A binder for this site on mannose-6-phosphate isomerase faced a problem of mixed chemistry. Nonpolar and aromatic side chains lay among charged and polar ones, across strands and their adjoining loops. Covering such a surface removes water from both kinds of group, which is favorable for the nonpolar ones but costly for any polar group left without a partner.

Target sequence: MKSGSLYKVGDNDQRPWGTWHVLDIGDSHVVKRIVVNPGERLSLQYHNHRSERWTAVSGHGIAEIDGTEHGLQVGHTVDIPLKATHRVSCTGDKPLVFIEIQYGELLDENDIIRLSDDYNRV

The starting binder, a helical miniprotein of 73 residues: SPLLERLLEEMAKNSPEDVRRAFEVAMGFMGRPFEKEYGRPFTDEEVMQEVLGDKHLMNAFMNAMILYLEKNH

The predicted pose of the binder on its target:
Amino acid sequence: MKSGSLYKVGDNDQRPWGTWHVLDIGDSHVVKRIVVNPGERLSLQYHNHRSERWTAVSGHGIAEIDGTEHGLQVGHTVDIPLKATHRVSCTGDKPLVFIEIQYGELLDENDIIRLSDDYNRV
Amino acid sequence: SPLLERLLEEMAKNSPEDVRRAFEVAMGFMGRPFEKEYGRPFTDEEVMQEVLGDKHLMNAFMNAMILYLEKNH
């Protein structure tokens, strides 16, 4: 059995770059709200057991996916395929807020491979 | 691809020795998740077979090389 924890509704954490909150879960999905503080970015990362869809609901940012940059602003949506490297950055003066839908059969916050991290968590 | 173009640019800026080190670093980086996932060591050949078989893993491999080579400046 793989080490790690499954999500529960209400799970949240403060990270160096901002916060995340679990809003909903089902058999094959998790919904999170993610807040990225101005000037911050998440680690460059990929996941072995999930794909994701991001929809920006406030602020401005950039999604780097498989080496290609995509602008994020209110209403913009991007898809992150399984195992695709990705990173999001907040580019405005207000926090970037987006809704992340995760899809997969085993959804676990510990399912993360970090390639680069401004906070040395790699 | 954009990652391949970036990798070729970084390789041109670096010595052959540093490029070889970047390759070794990227191999080690990719191998650790496979060992964790499957519970056994992977040889370099096995790692390369997995990477060559998945475009996203190839992108992760190239990203790892780029990150190493950028830090050498």

All structures and binding outcomes described here came from computation rather than experiment. Each variant was compared with the parent sequence, meaning the best design up to that point, and all mutations were in the binder.

## Leu3 to Glu and Leu67 to Ala

Leu3, in helix 1, rested against the target's Asp66 and Gly67, while Leu67, in helix 4, met its Leu115 and Ser116. With Glu and Ala in their places, predicted affinity fell steeply, and no reliable complex emerged. Charge repulsion near Asp66 or lost nonpolar contact could have been responsible.

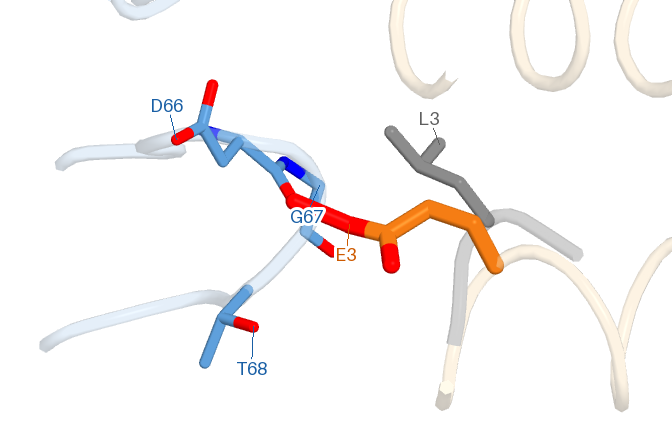
Leu3 to Glu beside target Asp66, Gly67 and Thr68, with the old side chain gray, the new one orange and target residues blue. Only one of the repeated predictions is pictured each time, with dashes for its possible hydrogen bonds; some don't hold up in repeat predictions, and the text doesn't count them.

## Phe29 to Arg

Arg replaced Phe29 of helix 2, whose ring lay across the target's Tyr46, Ile113, Arg114 and Leu115. The variant was predicted to bind more weakly. Arg29 kept only a hydrogen bond to the backbone of target Leu115, apparently poor compensation for the ring's broad contact, and binder Asn63 lost touch with that leucine.

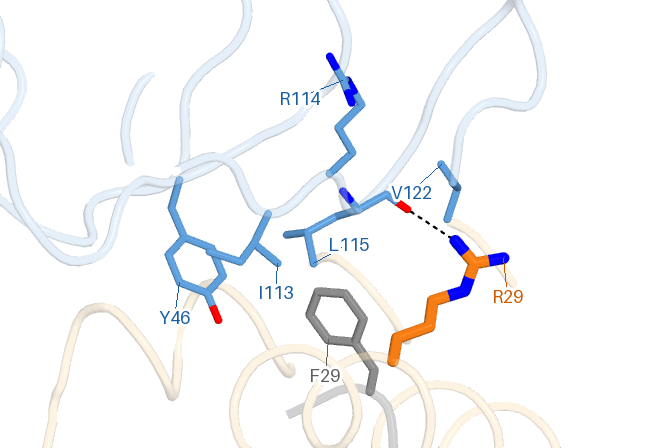
Phe29 to Arg, with target Tyr46, Ile113, Arg114 and Leu115.

## His56 to Phe

His56, in helix 4, hydrogen-bonded to the target's Asp66 and nestled against its Pro81, Lys83 and Ala84. Mutation to Phe made the modelled interaction much weaker, leaving no dependable binding geometry. Phe is aromatic but lacks ring nitrogens, so the missing hydrogen bond was a plausible cause.

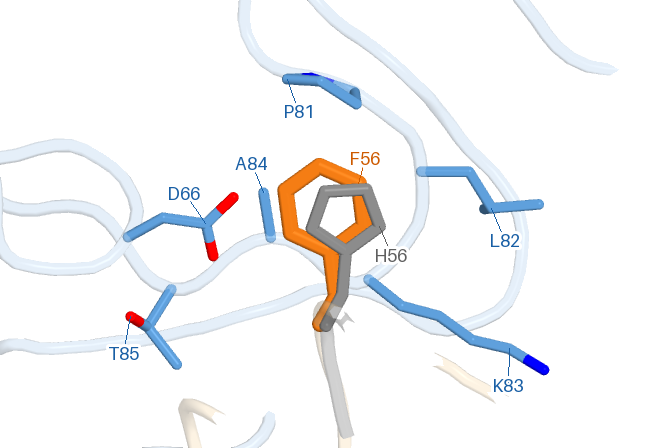
His56 to Phe, overlaid on the parent complex near target Asp66 and Pro81 through Thr85.

## Met30 to Ser

Met30, in helix 2, only grazed the target's Tyr46. When it became Ser, predicted binding was reduced. Ser30 made no lasting contact with the target. So marginal a loss hardly explained the result, though Ser may also have supported the helix less well.

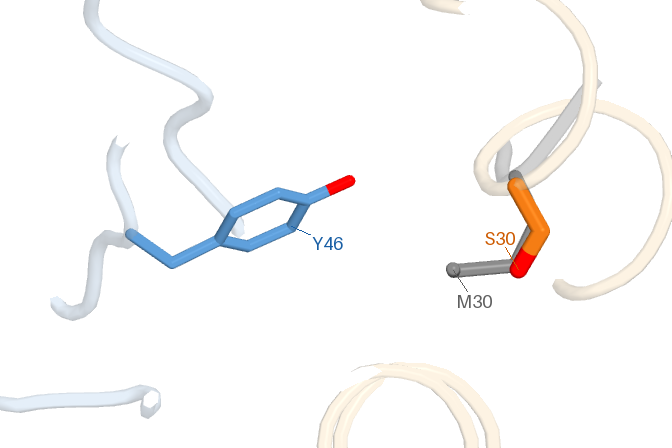
Met30 to Ser beside target Tyr46.

## Phe29 to Pro and Asn59 to Ser

This variant put Pro in place of Phe29, which covered the patch around target Tyr46 and Ile113, and Ser in place of Asn59, a helix 4 residue hydrogen-bonded to target Asp66. Predicted affinity fell sharply, and the binder could not be placed with confidence. Pro both removes the aromatic ring and tends to disrupt helices, but its effect was not separated from that of Ser59.

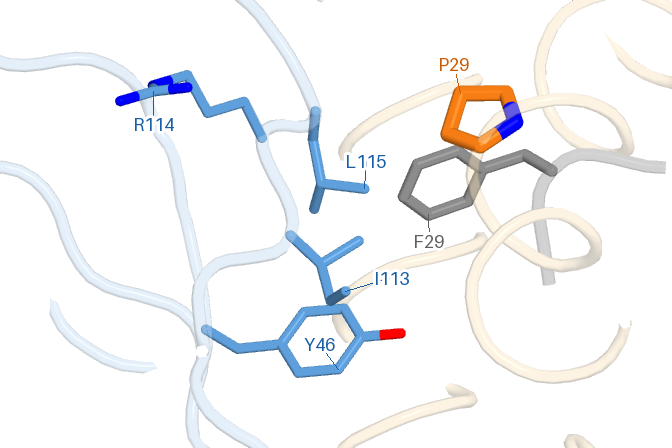
Phe29 to Pro, with target Tyr46 and Ile113 through Leu115.

## His56 to Lys

Lys was substituted for His56, between the target's Asp66 and the loop bearing its Lys83. This design was predicted to bind far more weakly and gave no trustworthy complex. A positive charge near Asp66 was evidently insufficient, perhaps because a flexible chain could not reproduce the fit of the compact ring.

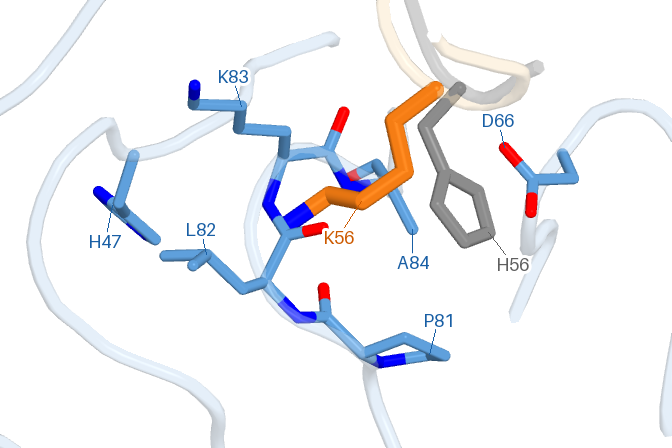
His56 to Lys, superimposed on the parent complex near target Asp66, Pro81, Lys83 and Ala84.

## Met30 to Tyr and His56 to Tyr

Tyrosines replaced both Met30, at the edge of target Tyr46, and His56, the partner of target Asp66. Predicted binding was greatly reduced, and the arrangement of the two proteins became uncertain. Tyr can donate a hydrogen bond, but from farther out than His, which may have spoiled the fit. Added bulk at position 30 could also have contributed.

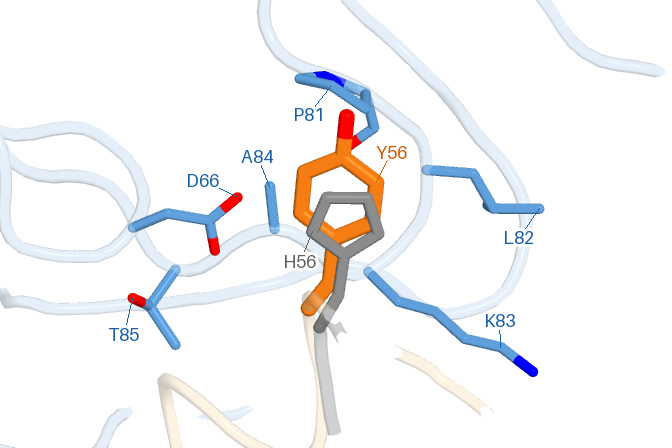
His56 to Tyr, overlaid on the parent complex near target Asp66 and Pro81 through Thr85.

## Gly28 to Arg and Pro33 to Asp

In helix 2, Gly28, which had no persistent target contact, became Arg, and Pro33, which touched target Ile113, became Asp. Predicted affinity rose, and both mutations entered the parent sequence.

Asp33 retained the Ile113 contact, lay against the target's Tyr46, and hydrogen-bonded to both Tyr46 and Asn48. Binder Glu37 also settled against target His49, whereas Arg28 remained unengaged. The new hydrogen bonds offered a likely explanation, although replacing Gly and Pro may also have steadied the helix, and neither mutation was tested alone.

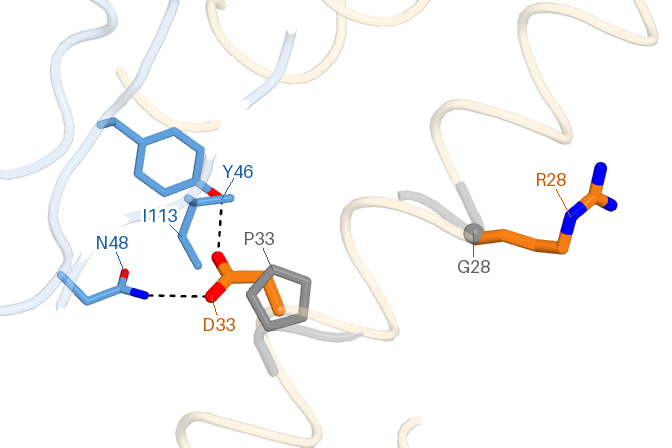
Pro33 to Asp and Gly28 to Arg, with target Tyr46, Asn48 and Ile113.

## Asn63 to Tyr

Asn63, in helix 4, touched the target's Leu44 and hydrogen-bonded to its Thr85. With Tyr there, the modelled interaction got stronger, and the mutation was kept. Tyr63 lay against target Leu44, Glu64, Thr85 and Leu115 and formed a hydrogen bond to Glu64. Its greater length probably helped by bringing a donor within reach of that carboxylate.

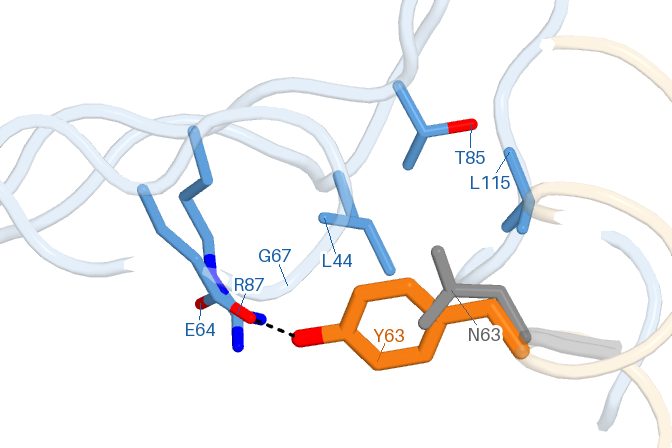
Asn63 to Tyr among target Leu44, Glu64, Thr85 and Leu115.

## Phe29 to Asn and Tyr63 to Arg

Phe29, on the patch around target Ile113, became Asn, while Tyr63, bonded to target Glu64, became Arg. The pair lowered predicted affinity.

Asn29 held no stable contact. Arg63 touched the target's Leu44 and Leu115 and formed a salt bridge with its Glu64, but came close to the like charge of its Arg87. Elsewhere, binder Leu3 lost contact with target Asp66, binder Arg6 its salt bridge to Glu64, and binder Asp33 its hydrogen bond to target Tyr46. The vacated patch, the repulsion or both may have outweighed the new ion pair.

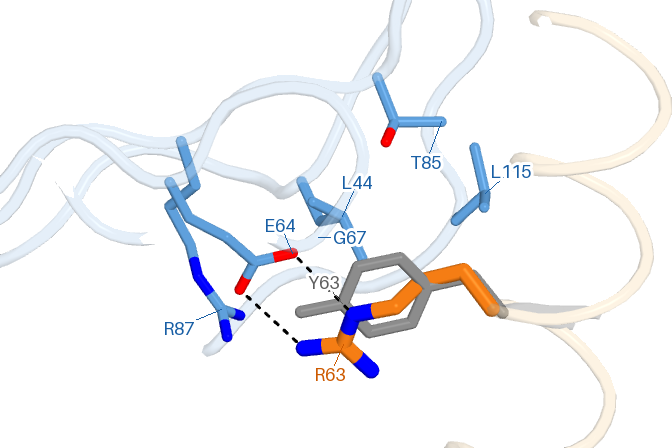
Tyr63 to Arg, with target Leu44, Glu64, Arg87 and Leu115.

## Glu37 to Gln

Glu37, in helix 2, lay against the target's Asn48 and His49, hydrogen-bonding to the latter. Mutation to Gln left predicted binding essentially unchanged, and the parent sequence kept Glu. Gln37 touched and hydrogen-bonded to Asn48 instead, suggesting that one polar contact could stand in for another.

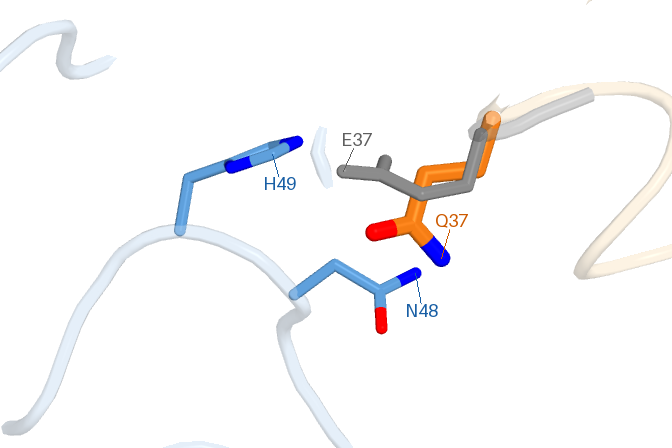
Glu37 to Gln beside target Asn48 and His49.

## Tyr63 to Gln

Gln took the place of Tyr63, which spanned target Leu44, Glu64, Thr85 and Leu115. Predicted affinity stayed about level, so Tyr remained. Gln63 gave up the leucine contacts but hydrogen-bonded to Glu64 and Thr85, while binder Arg6 lost its salt bridge to Glu64. A donor long enough to reach Glu64 thus seemed to serve with or without a ring.

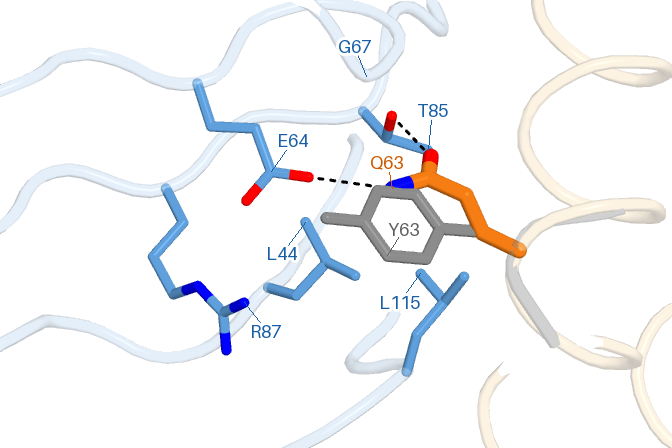
Tyr63 to Gln among target Leu44, Glu64, Thr85 and Leu115.

## Asp54 to Phe

Asp54, in the loop before helix 4, brushed the target's Lys83. The Phe variant was predicted to bind much more weakly, with no well-defined docking arrangement. That faint contact did not account for so large an effect. Asp may have supported the loop's shape or offered longer-range attraction to the lysine.

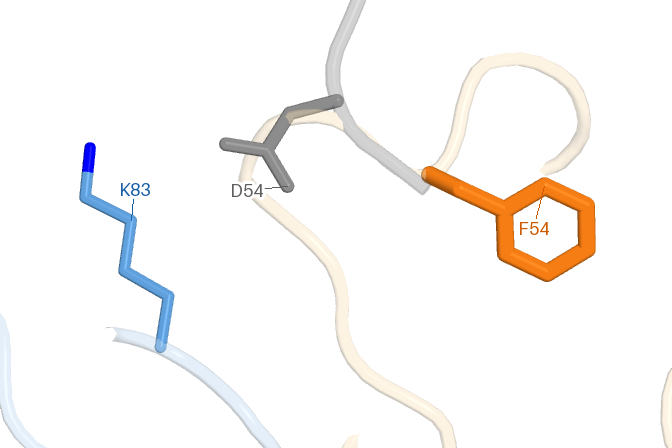
Asp54 to Phe, superimposed on the parent complex beside target Lys83.

## Asn59 to Trp

Asn59, which touched and hydrogen-bonded to target Asp66, was changed to Trp. The variant was predicted to bind more tightly and became the parent sequence.

Trp59 leaned on Asp66 without the hydrogen bond. At the binder's amino terminus, Ser1 gained a hydrogen bond to the Asp66 backbone and Pro2 met target Thr68, although binder Arg6 lost its salt bridge to target Glu64. The benefit may therefore have been partly indirect, with the large ring helping to seat the start of helix 1.

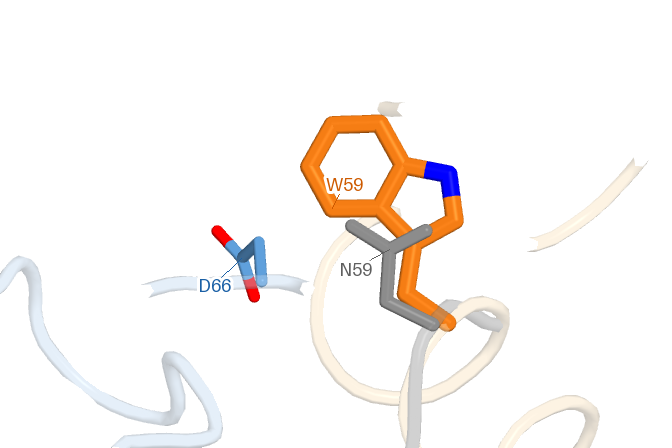
Asn59 to Trp beside target Asp66.

## Ala60 to Leu

Ala60, in helix 4, set its methyl group against the target's Tyr46. On its enlargement to Leu, predicted affinity dropped steeply, and no credible complex was obtained. The helix probably approached the target too closely here to admit a branched side chain.

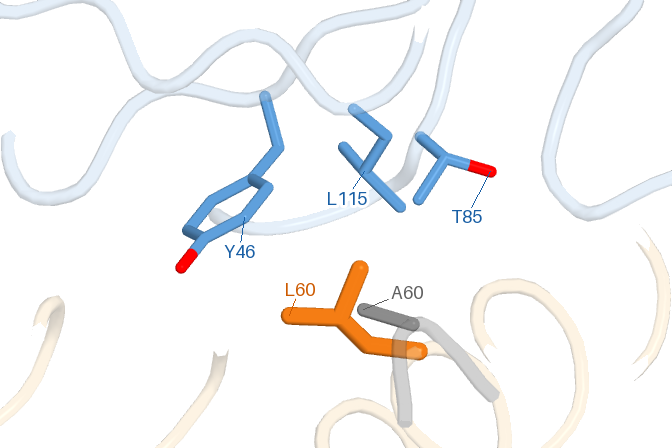
Ala60 to Leu, with target Tyr46, Thr85 and Leu115.

## His56 to Phe in a later parent sequence

His56 still joined target Asp66 to the loop around target Lys83 when Phe was tried again, now alongside Trp59 and Tyr63. The modelled interaction became far weaker, and the binder's position was unresolved. The contacts gained elsewhere apparently could not make up for the histidine.

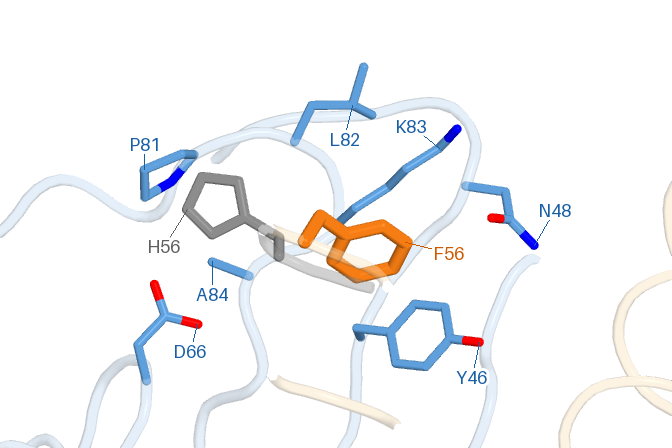
His56 to Phe, overlaid on the later parent complex near target Asp66, Pro81, Lys83 and Ala84.

## Asp33 to Thr and Lys36 to Tyr

Thr replaced Asp33, which hydrogen-bonded to the target's Tyr46 and Asn48, and Tyr replaced Lys36, also in helix 2, which bonded to the backbone of target Asn110. Predicted binding was severely reduced, with no convincing bound structure. Disruption of these polar contacts seemed the likely cause, but the share of each mutation was unknown.

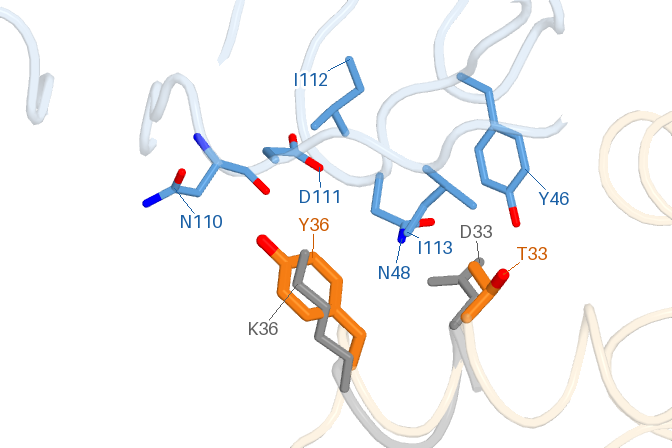
Asp33 to Thr and Lys36 to Tyr, superimposed on the parent complex near target Tyr46, Asn48, Asn110 and Ile113.

## The resulting design and the site's preferences

The best design carried Gly28 to Arg, Pro33 to Asp, Asn59 to Trp and Asn63 to Tyr. It had a confidently modelled interface and was predicted to bind far more tightly than the starting binder.

Final sequence: SPLLERLLEEMAKNSPEDVRRAFEVAMRFMGRDFEKEYGRPFTDEEVMQEVLGDKHLMWAFMYAMILYLEKNH

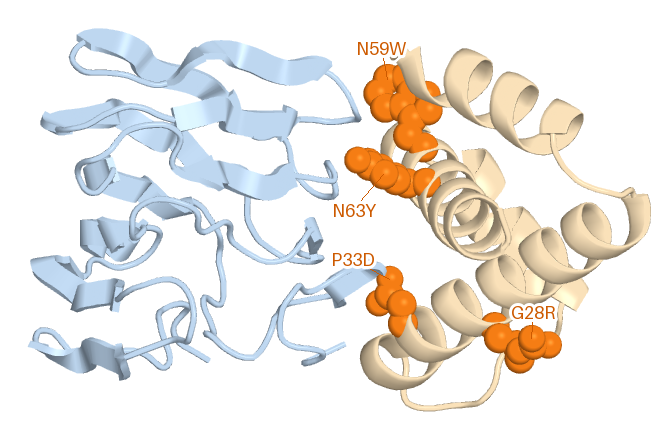
The final complex, with the target pale blue, the binder pale orange and the side chains that differ from the start as orange spheres.

The predictions favored an interface carried by binder helices 2 and 4. In helix 2, they favored the aromatic Phe29 over the target's Tyr46, Ile113 and Leu115, with Asp33 nearby to accept hydrogen bonds from target Tyr46 and Asn48, though Asp33 was only ever changed alongside another residue. Position 37 accepted either Glu or Gln.

In helix 4, they favored the compact polar ring of His56 and the broad ring of Trp59 at target Asp66, a small residue at 60 against target Tyr46, and a long, neutral donor such as Tyr or Gln at 63 to reach target Glu64.

They disfavored Phe or Lys at 56, Arg at 29, Ser at 30, and bulky nonpolar residues at 54 or 60. Less directly, the paired mutations argued for retaining the binder's Leu3, Lys36 and Leu67 and for keeping Pro out of position 29.